# Nanobody variants against ribosomal RNA large subunit methyltransferase H

Target, from Campylobacter fetus subsp. fetus: MQILVHCIQKKDDDFDNIKEYIKMSSKWADIKDINKFNSQIAKAQSASKEQAHKAYDLAYEHCLNGYCIGLDEKGYHLDSVEFADLLKNSSQISFFIGGAYGLSPQFKTKMNRLISLSKMTLAHKIAKLMLFEQIFRGLCINANHPYHK

Starting nanobody (VHH): EVKLVESGGGLVQPGGSLRLSCAASGRIFSINKMGWYRQTPGKQRDLVAGITPEGVTFYGDSVKGRFTISRDNTKNTVYLQMNSLKPEDTAVYYCAALVNDIVREKVTTYWGQGTQVTVSS

The site includes a target helix carrying P105, K108, T109 and K110, the loop at M111 and N112, and a strand with R113 and L114. Target G66, Y67, G75 and Y76 lie alongside. Numbering is sequential along each chain and follows no antibody scheme.

All structures here are computed models, and all outcomes are predictions rather than measurements. Each step mutates the current lead, initially the starting nanobody.

## Step 1: I102A

Binder I102 in CDR3 rests against target G66 and Y67. What does I102A do to binding?

It probably impairs predicted binding and is not kept. Alanine makes no steady contact, likely because it is too short.

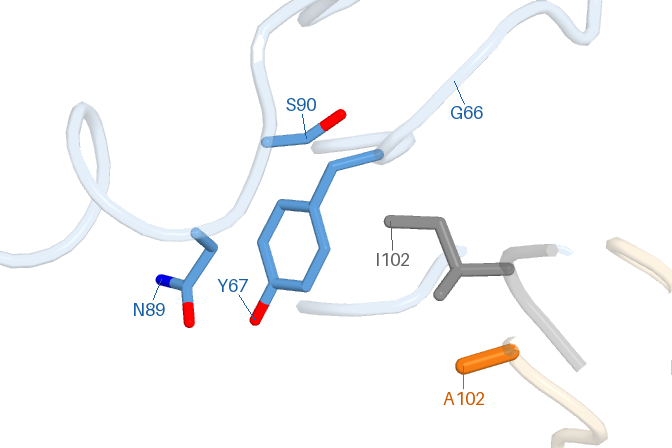
I102A beside target G66 and Y67, with the old side chain gray, the new one orange and target residues blue. In every panel, a dashed line is a polar contact in that particular model; the text counts only contacts that most of the models share.

## Step 2: F58I and N100Q

Binder F58 in CDR2 contacts target P105, K108, T109 and L114, while N100 in CDR3 hydrogen-bonds to the target's M111 backbone. Do F58I and N100Q compromise recognition?

Yes, predicted recognition suffers greatly, and the pair is dropped. No reliable bound arrangement emerges, and neither mutation can be blamed alone.

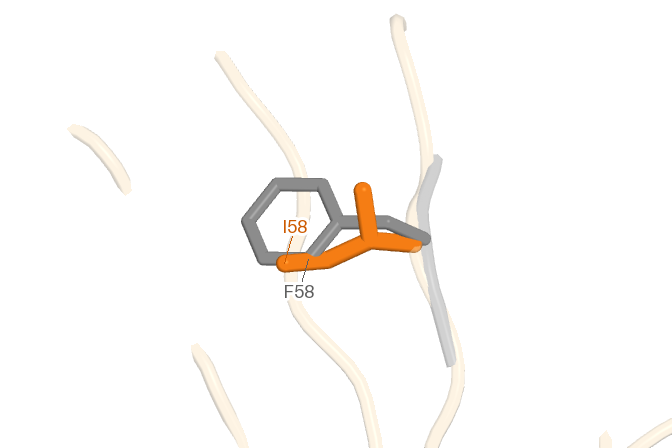
F58I, with no target residue close enough to draw.

## Step 3: K33V and I102V

Binder K33 in CDR1 touches target T109 and hydrogen-bonds to the backbone there and at M111. Binder I102 meets target G66 and Y67. Do K33V and I102V improve on the current lead?

Yes, predicted binding improves greatly, and both carry forward. V33 only grazes target K108, T109 and M111, V102 keeps the isoleucine's partners, and binder T52 gains contact with target L114. Removing a long, charged side chain may allow a closer fit, though neither mutation is tested alone.

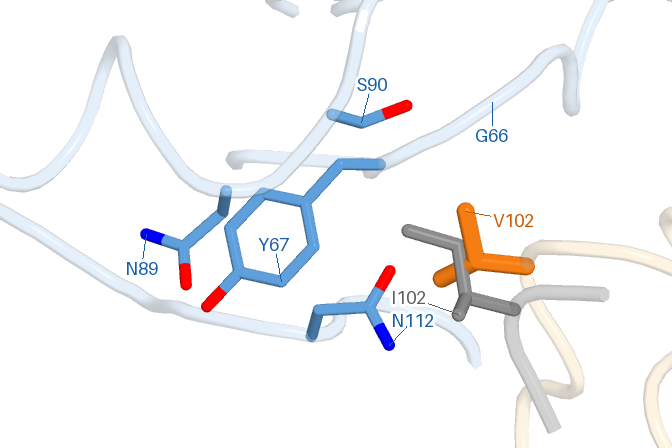
I102V near target G66, Y67 and N112.

## Step 4: V33T and E54F

Binder V33 lightly brushes the target around T109. E54 in CDR2 lies against target Y76 and forms a salt bridge with target R113. Is binding better or worse after V33T and E54F?

Far worse, the prediction says, so neither stays. The binder's placement becomes uncertain, possibly through loss of the salt bridge.

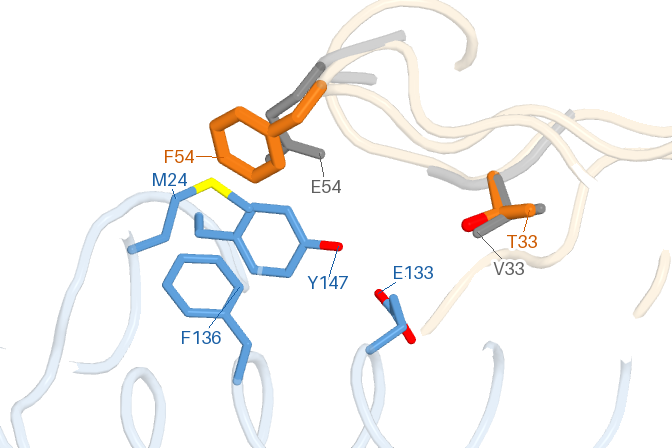
E54F and V33T with target M24, E133, F136 and Y147.

## Step 5: F58E and V107Y

Binder F58 sits against the target helix and L114, and V107 in CDR3 touches target K110. Do F58E and V107Y gain or lose affinity?

They lose much predicted affinity and are discarded. The modeled complex is unreliable, but a charge plausibly suits the ring's largely nonpolar surroundings poorly.

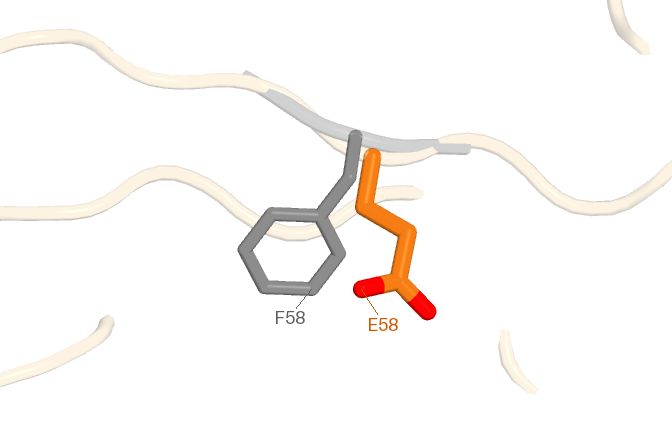
F58E, with no target residue within drawing range.

## Step 6: N100Y and V107D

Binder N100 now hydrogen-bonds to target N112 and the K110 backbone, and binder V107 also meets K110. Do N100Y and V107D cost any binding?

Yes, the predicted cost is large, and the current lead stays. Y100 contacts target G66, Y67 and N112 and hydrogen-bonds to S90, while D107 bonds to target N112. Binder V102 loses its contacts, suggesting that the tyrosine displaces it.

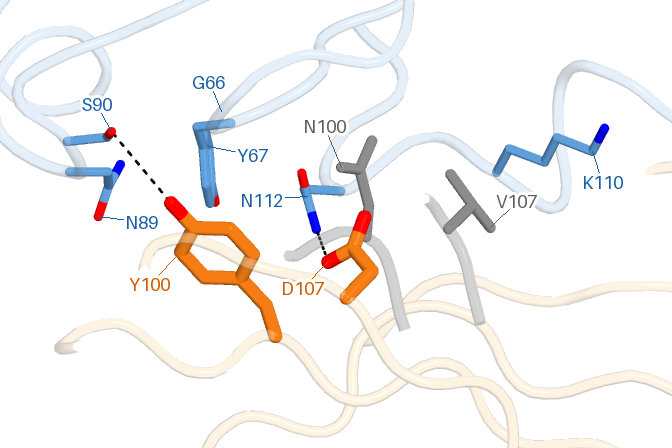
N100Y and V107D among target G66, Y67, S90, K110 and N112.

## Step 7: T57A and E105N

Binder T57 in CDR2 has no steady partner, and E105 in CDR3 hydrogen-bonds to the target's G66 backbone. How do T57A and E105N affect binding?

They improve predicted binding and join the current lead. N105 keeps that bond, touches target L64 and N65, and hydrogen-bonds to N65. Since A57 makes no steady contact, the short, neutral amide is the likelier cause, though it is not isolated.

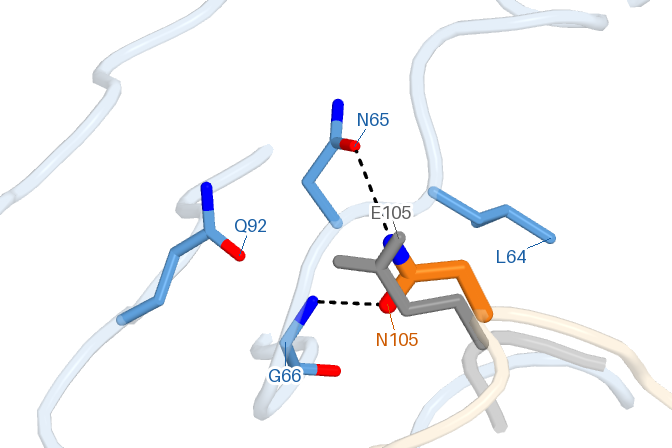
E105N beside target L64, N65, G66 and Q92.

## Step 8: I28T

Binder I28 in CDR1 makes no lasting target contact. Does I28T compromise recognition?

No, predicted recognition is about the same, and the mutation is not kept. Threonine likewise stays out of the interface.

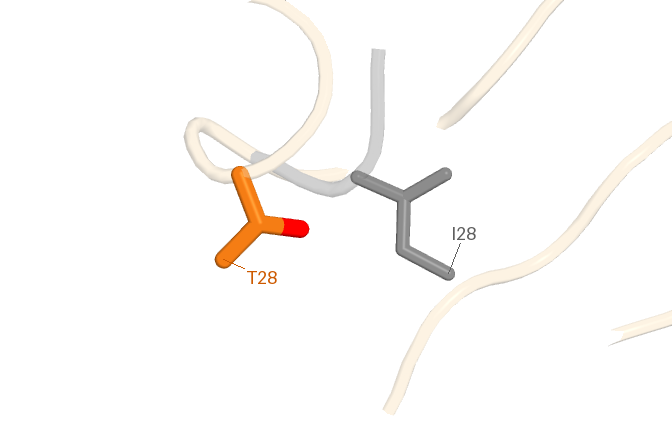
I28T, with no target residue near enough to show.

## Step 9: V56F and N105Y

Binder V56 in CDR2 touches target G75, Y76 and L114, while binder N105 bonds to target N65 and G66. Do V56F and N105Y improve on the current lead?

No, predicted binding declines sharply, and both are dropped. No dependable placement is found, perhaps because the rings crowd sites that fit smaller residues.

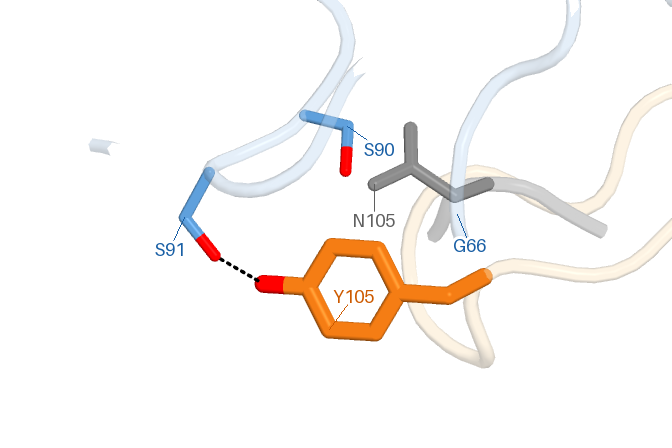
N105Y with target G66, S90 and S91.

## Step 10: F58Y

Binder F58 nestles among target P105, K108, T109 and L114. Is binding better or worse after F58Y?

It is predicted to be far worse, so phenylalanine stays. The bound arrangement is uncertain, but the added hydroxyl may be costly to bury here.

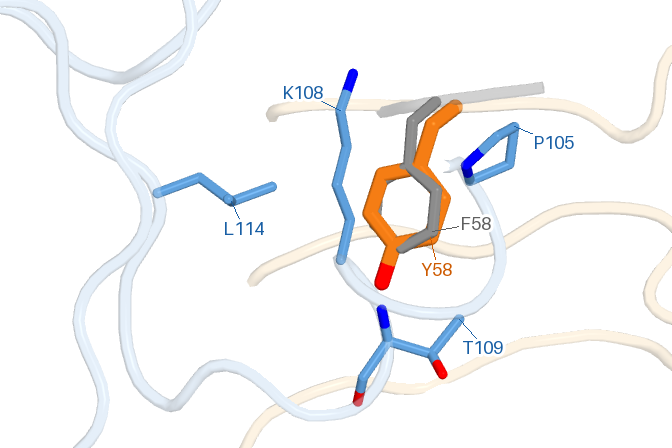
F58Y among target P105, K108, T109 and L114.

## Step 11: F58Y and N105G

Binder F58 meets the target helix, and binder N105 holds the target loop at N65 and G66. Do F58Y and N105G gain or lose affinity?

Predicted affinity falls steeply, and neither is kept. There is no trustworthy complex to inspect, and F58Y alone could account for the loss.

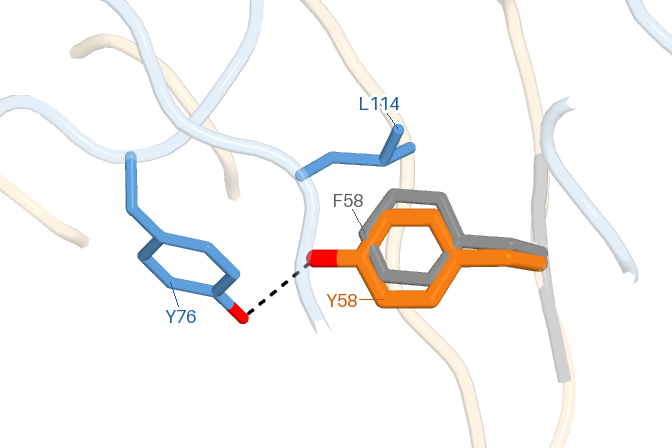
F58Y with target Y76 and L114.

## Step 12: V102N and N105F

Binder V102 covers target G66 and Y67, and binder N105 bonds to target N65 and G66. Do V102N and N105F cost any binding?

Yes, predicted binding weakens, so the current lead stands. N102 keeps the valine's partners. F105 touches target N65, G66 and Q92 but lacks the amide's hydrogen bonds, a likely source of the loss.

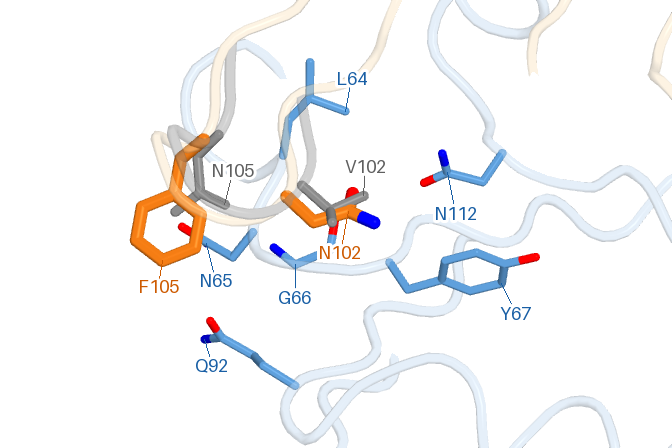
N105F and V102N near target N65, G66, Y67 and Q92.

## Step 13: L98Q and V102W

Binder L98 in CDR3 touches target T109, and binder V102 meets target G66 and Y67. What do L98Q and V102W do to binding?

They have little predicted effect and are not adopted. Both positions keep their partners, and W102 also reaches target N112. Losses elsewhere, including binder V107's contact with target K110, may offset that gain.

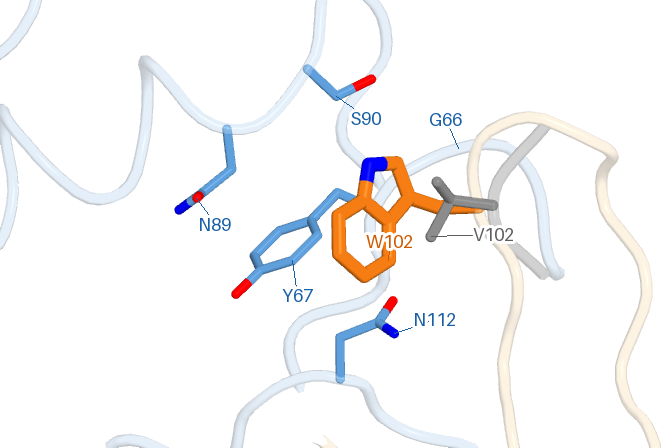
V102W beside target G66, Y67 and N112.

## Step 14: F58Y and L98H

Binder F58 and L98 both lean on the target helix at T109. Do F58Y and L98H compromise recognition?

Yes, predicted recognition is weaker, and the pair is dropped. Both retain their contacts, and Y58 adds a hydrogen bond to the target's T109 backbone. These contacts do not explain the decline, though burying the hydroxyl may cost more than the bond returns.

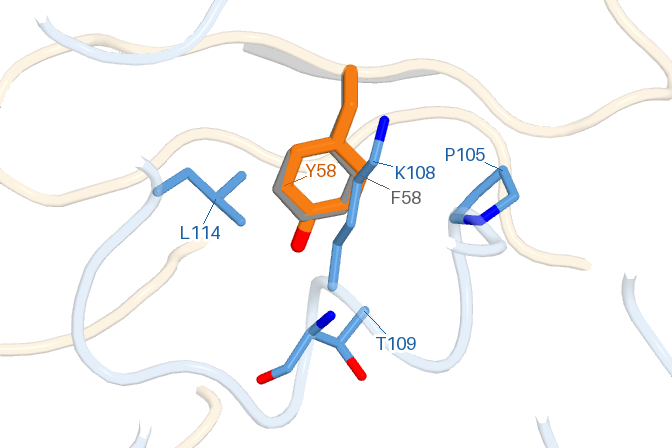
F58Y against target P105, K108, T109 and L114.

## Step 15: F29S

Binder F29 in CDR1 has no steady target partner. Does F29S improve on the current lead?

Yes, predicted binding improves slightly, and F29S carries forward. Serine has no steady partner either, but binder N32 now touches target N112 and hydrogen-bonds to the M111 backbone, suggesting a shift in CDR1. Binder N100 loses a bond to target N112, and binder V107 leaves target K110.

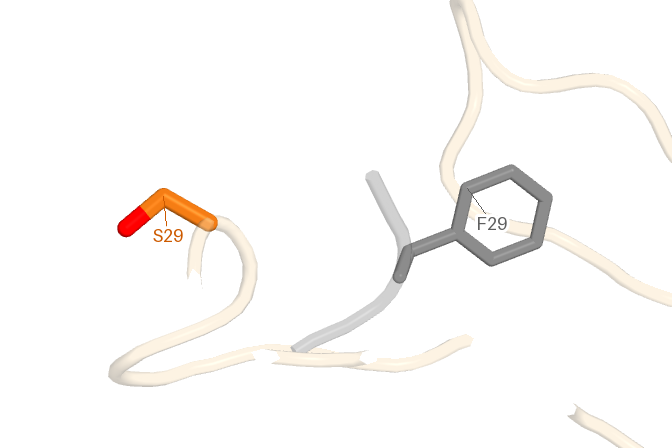
F29S, with no target residue close enough to appear.

## Step 16: E54F and F58L

Binder E54 contacts target Y76 and R113, and binder F58 spans the target helix and L114. Is binding better or worse after E54F and F58L?

Much worse binding is predicted, so neither stays. The binder cannot be placed reliably, plausibly because both the salt bridge and the ring at position 58 are gone.

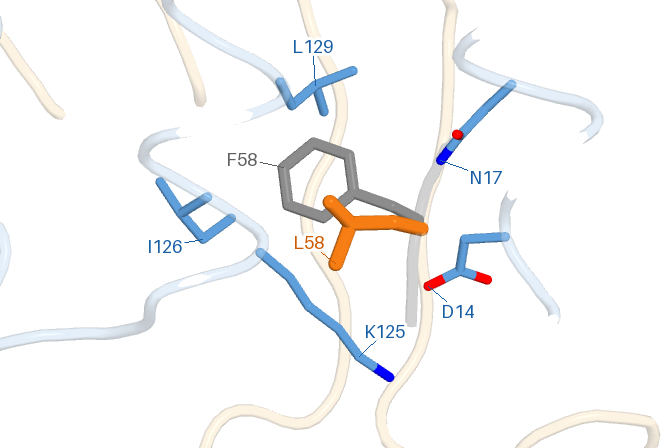
F58L with target D14, N17, K125, I126 and L129.

## Step 17: V33P and F58Y

Binder V33 now rests on target T109, a partner it shares with binder F58. Do V33P and F58Y gain or lose affinity?

They lose a great deal of predicted affinity and are discarded. Y58 keeps the ring's contacts, P33 only skims target T109, M111 and N112, and binder N32 loses its hold. Proline may distort CDR1, although F58Y is unfavorable by itself.

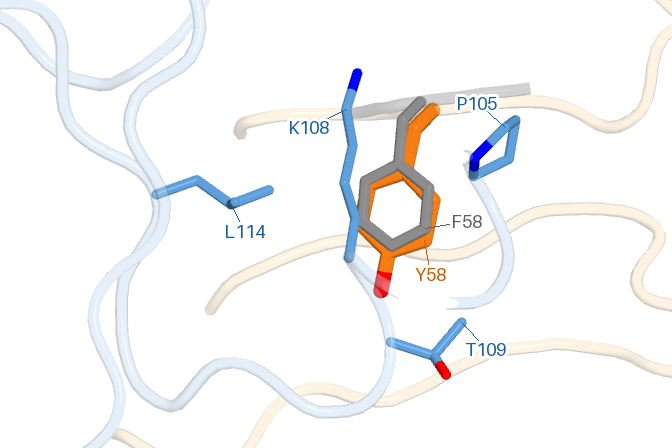
F58Y beside target P105, K108, T109 and L114.

## Step 18: V103W and N105Q

Binder V103 in CDR3 has no steady contact, while binder N105 bonds to target N65 and G66. Do V103W and N105Q cost any binding?

Yes, predicted binding falls, and the current lead stays. W103 finds no partner, Q105 loses the hydrogen bond to target N65, and binder V102 leaves target Y67. The longer amide may fit this loop less well.

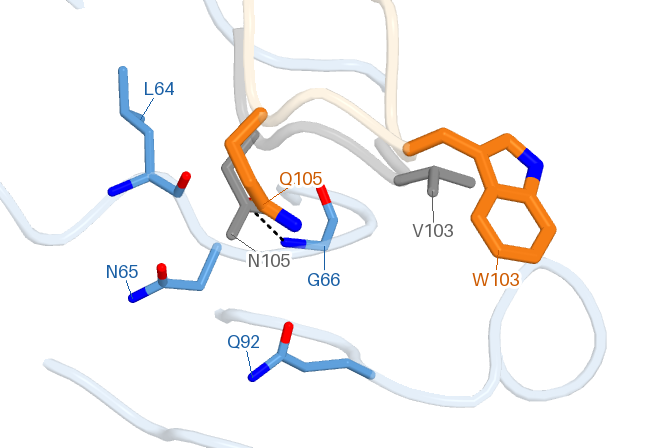
N105Q and V103W with target L64, N65, G66 and Q92.

## Step 19: N32T and E54W

Binder N32 engages target M111 and N112, and binder E54 meets target Y76 and R113. How do N32T and E54W affect binding?

They severely impair predicted binding and are dropped. The complex is too uncertain to read, but salt bridge loss is again a plausible contributor.

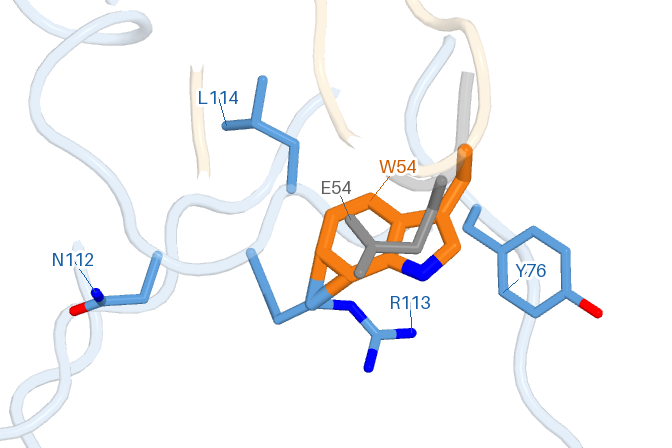
E54W near target Y76, N112, R113 and L114.

## What the target wants from a binder

The best design comes from step 15. It carries F29S, K33V, T57A, I102V and E105N and is predicted to bind far better than the start.

Its sequence: EVKLVESGGGLVQPGGSLRLSCAASGRISSINVMGWYRQTPGKQRDLVAGITPEGVAFYGDSVKGRFTISRDNTKNTVYLQMNSLKPEDTAVYYCAALVNDVVRNKVTTYWGQGTQVTVSS

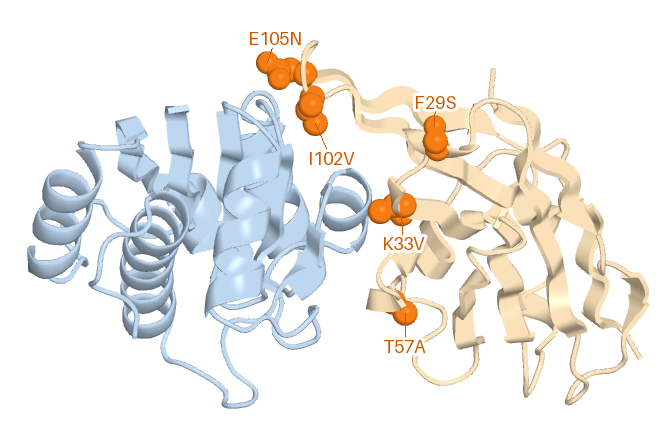
The final complex, with the target pale blue, the binder pale orange and side chains that differ from the start as orange spheres.

In CDR2, the predictions favor phenylalanine at 58 against the target helix and L114, where even tyrosine fares poorly. They also favor glutamate at 54 opposite target R113 and compact valine at 56 beside target Y76, although that evidence comes from paired mutations.

In CDR3, they favor asparagines that hydrogen-bond to target loops and backbone, with 105 meeting target N65 and G66, and 100 meeting target K110. Position 102 seems to need enough bulk to reach target G66 and Y67: valine serves, and tryptophan is tolerated alongside L98Q. In CDR1, the preferred combination is serine at 29, asparagine at 32 by target M111, and valine at 33 by target T109.

The predictions argue against replacing binder F58, trading E54 for an aromatic residue, shrinking 102 to alanine, or placing large rings at 56, 100 or 105.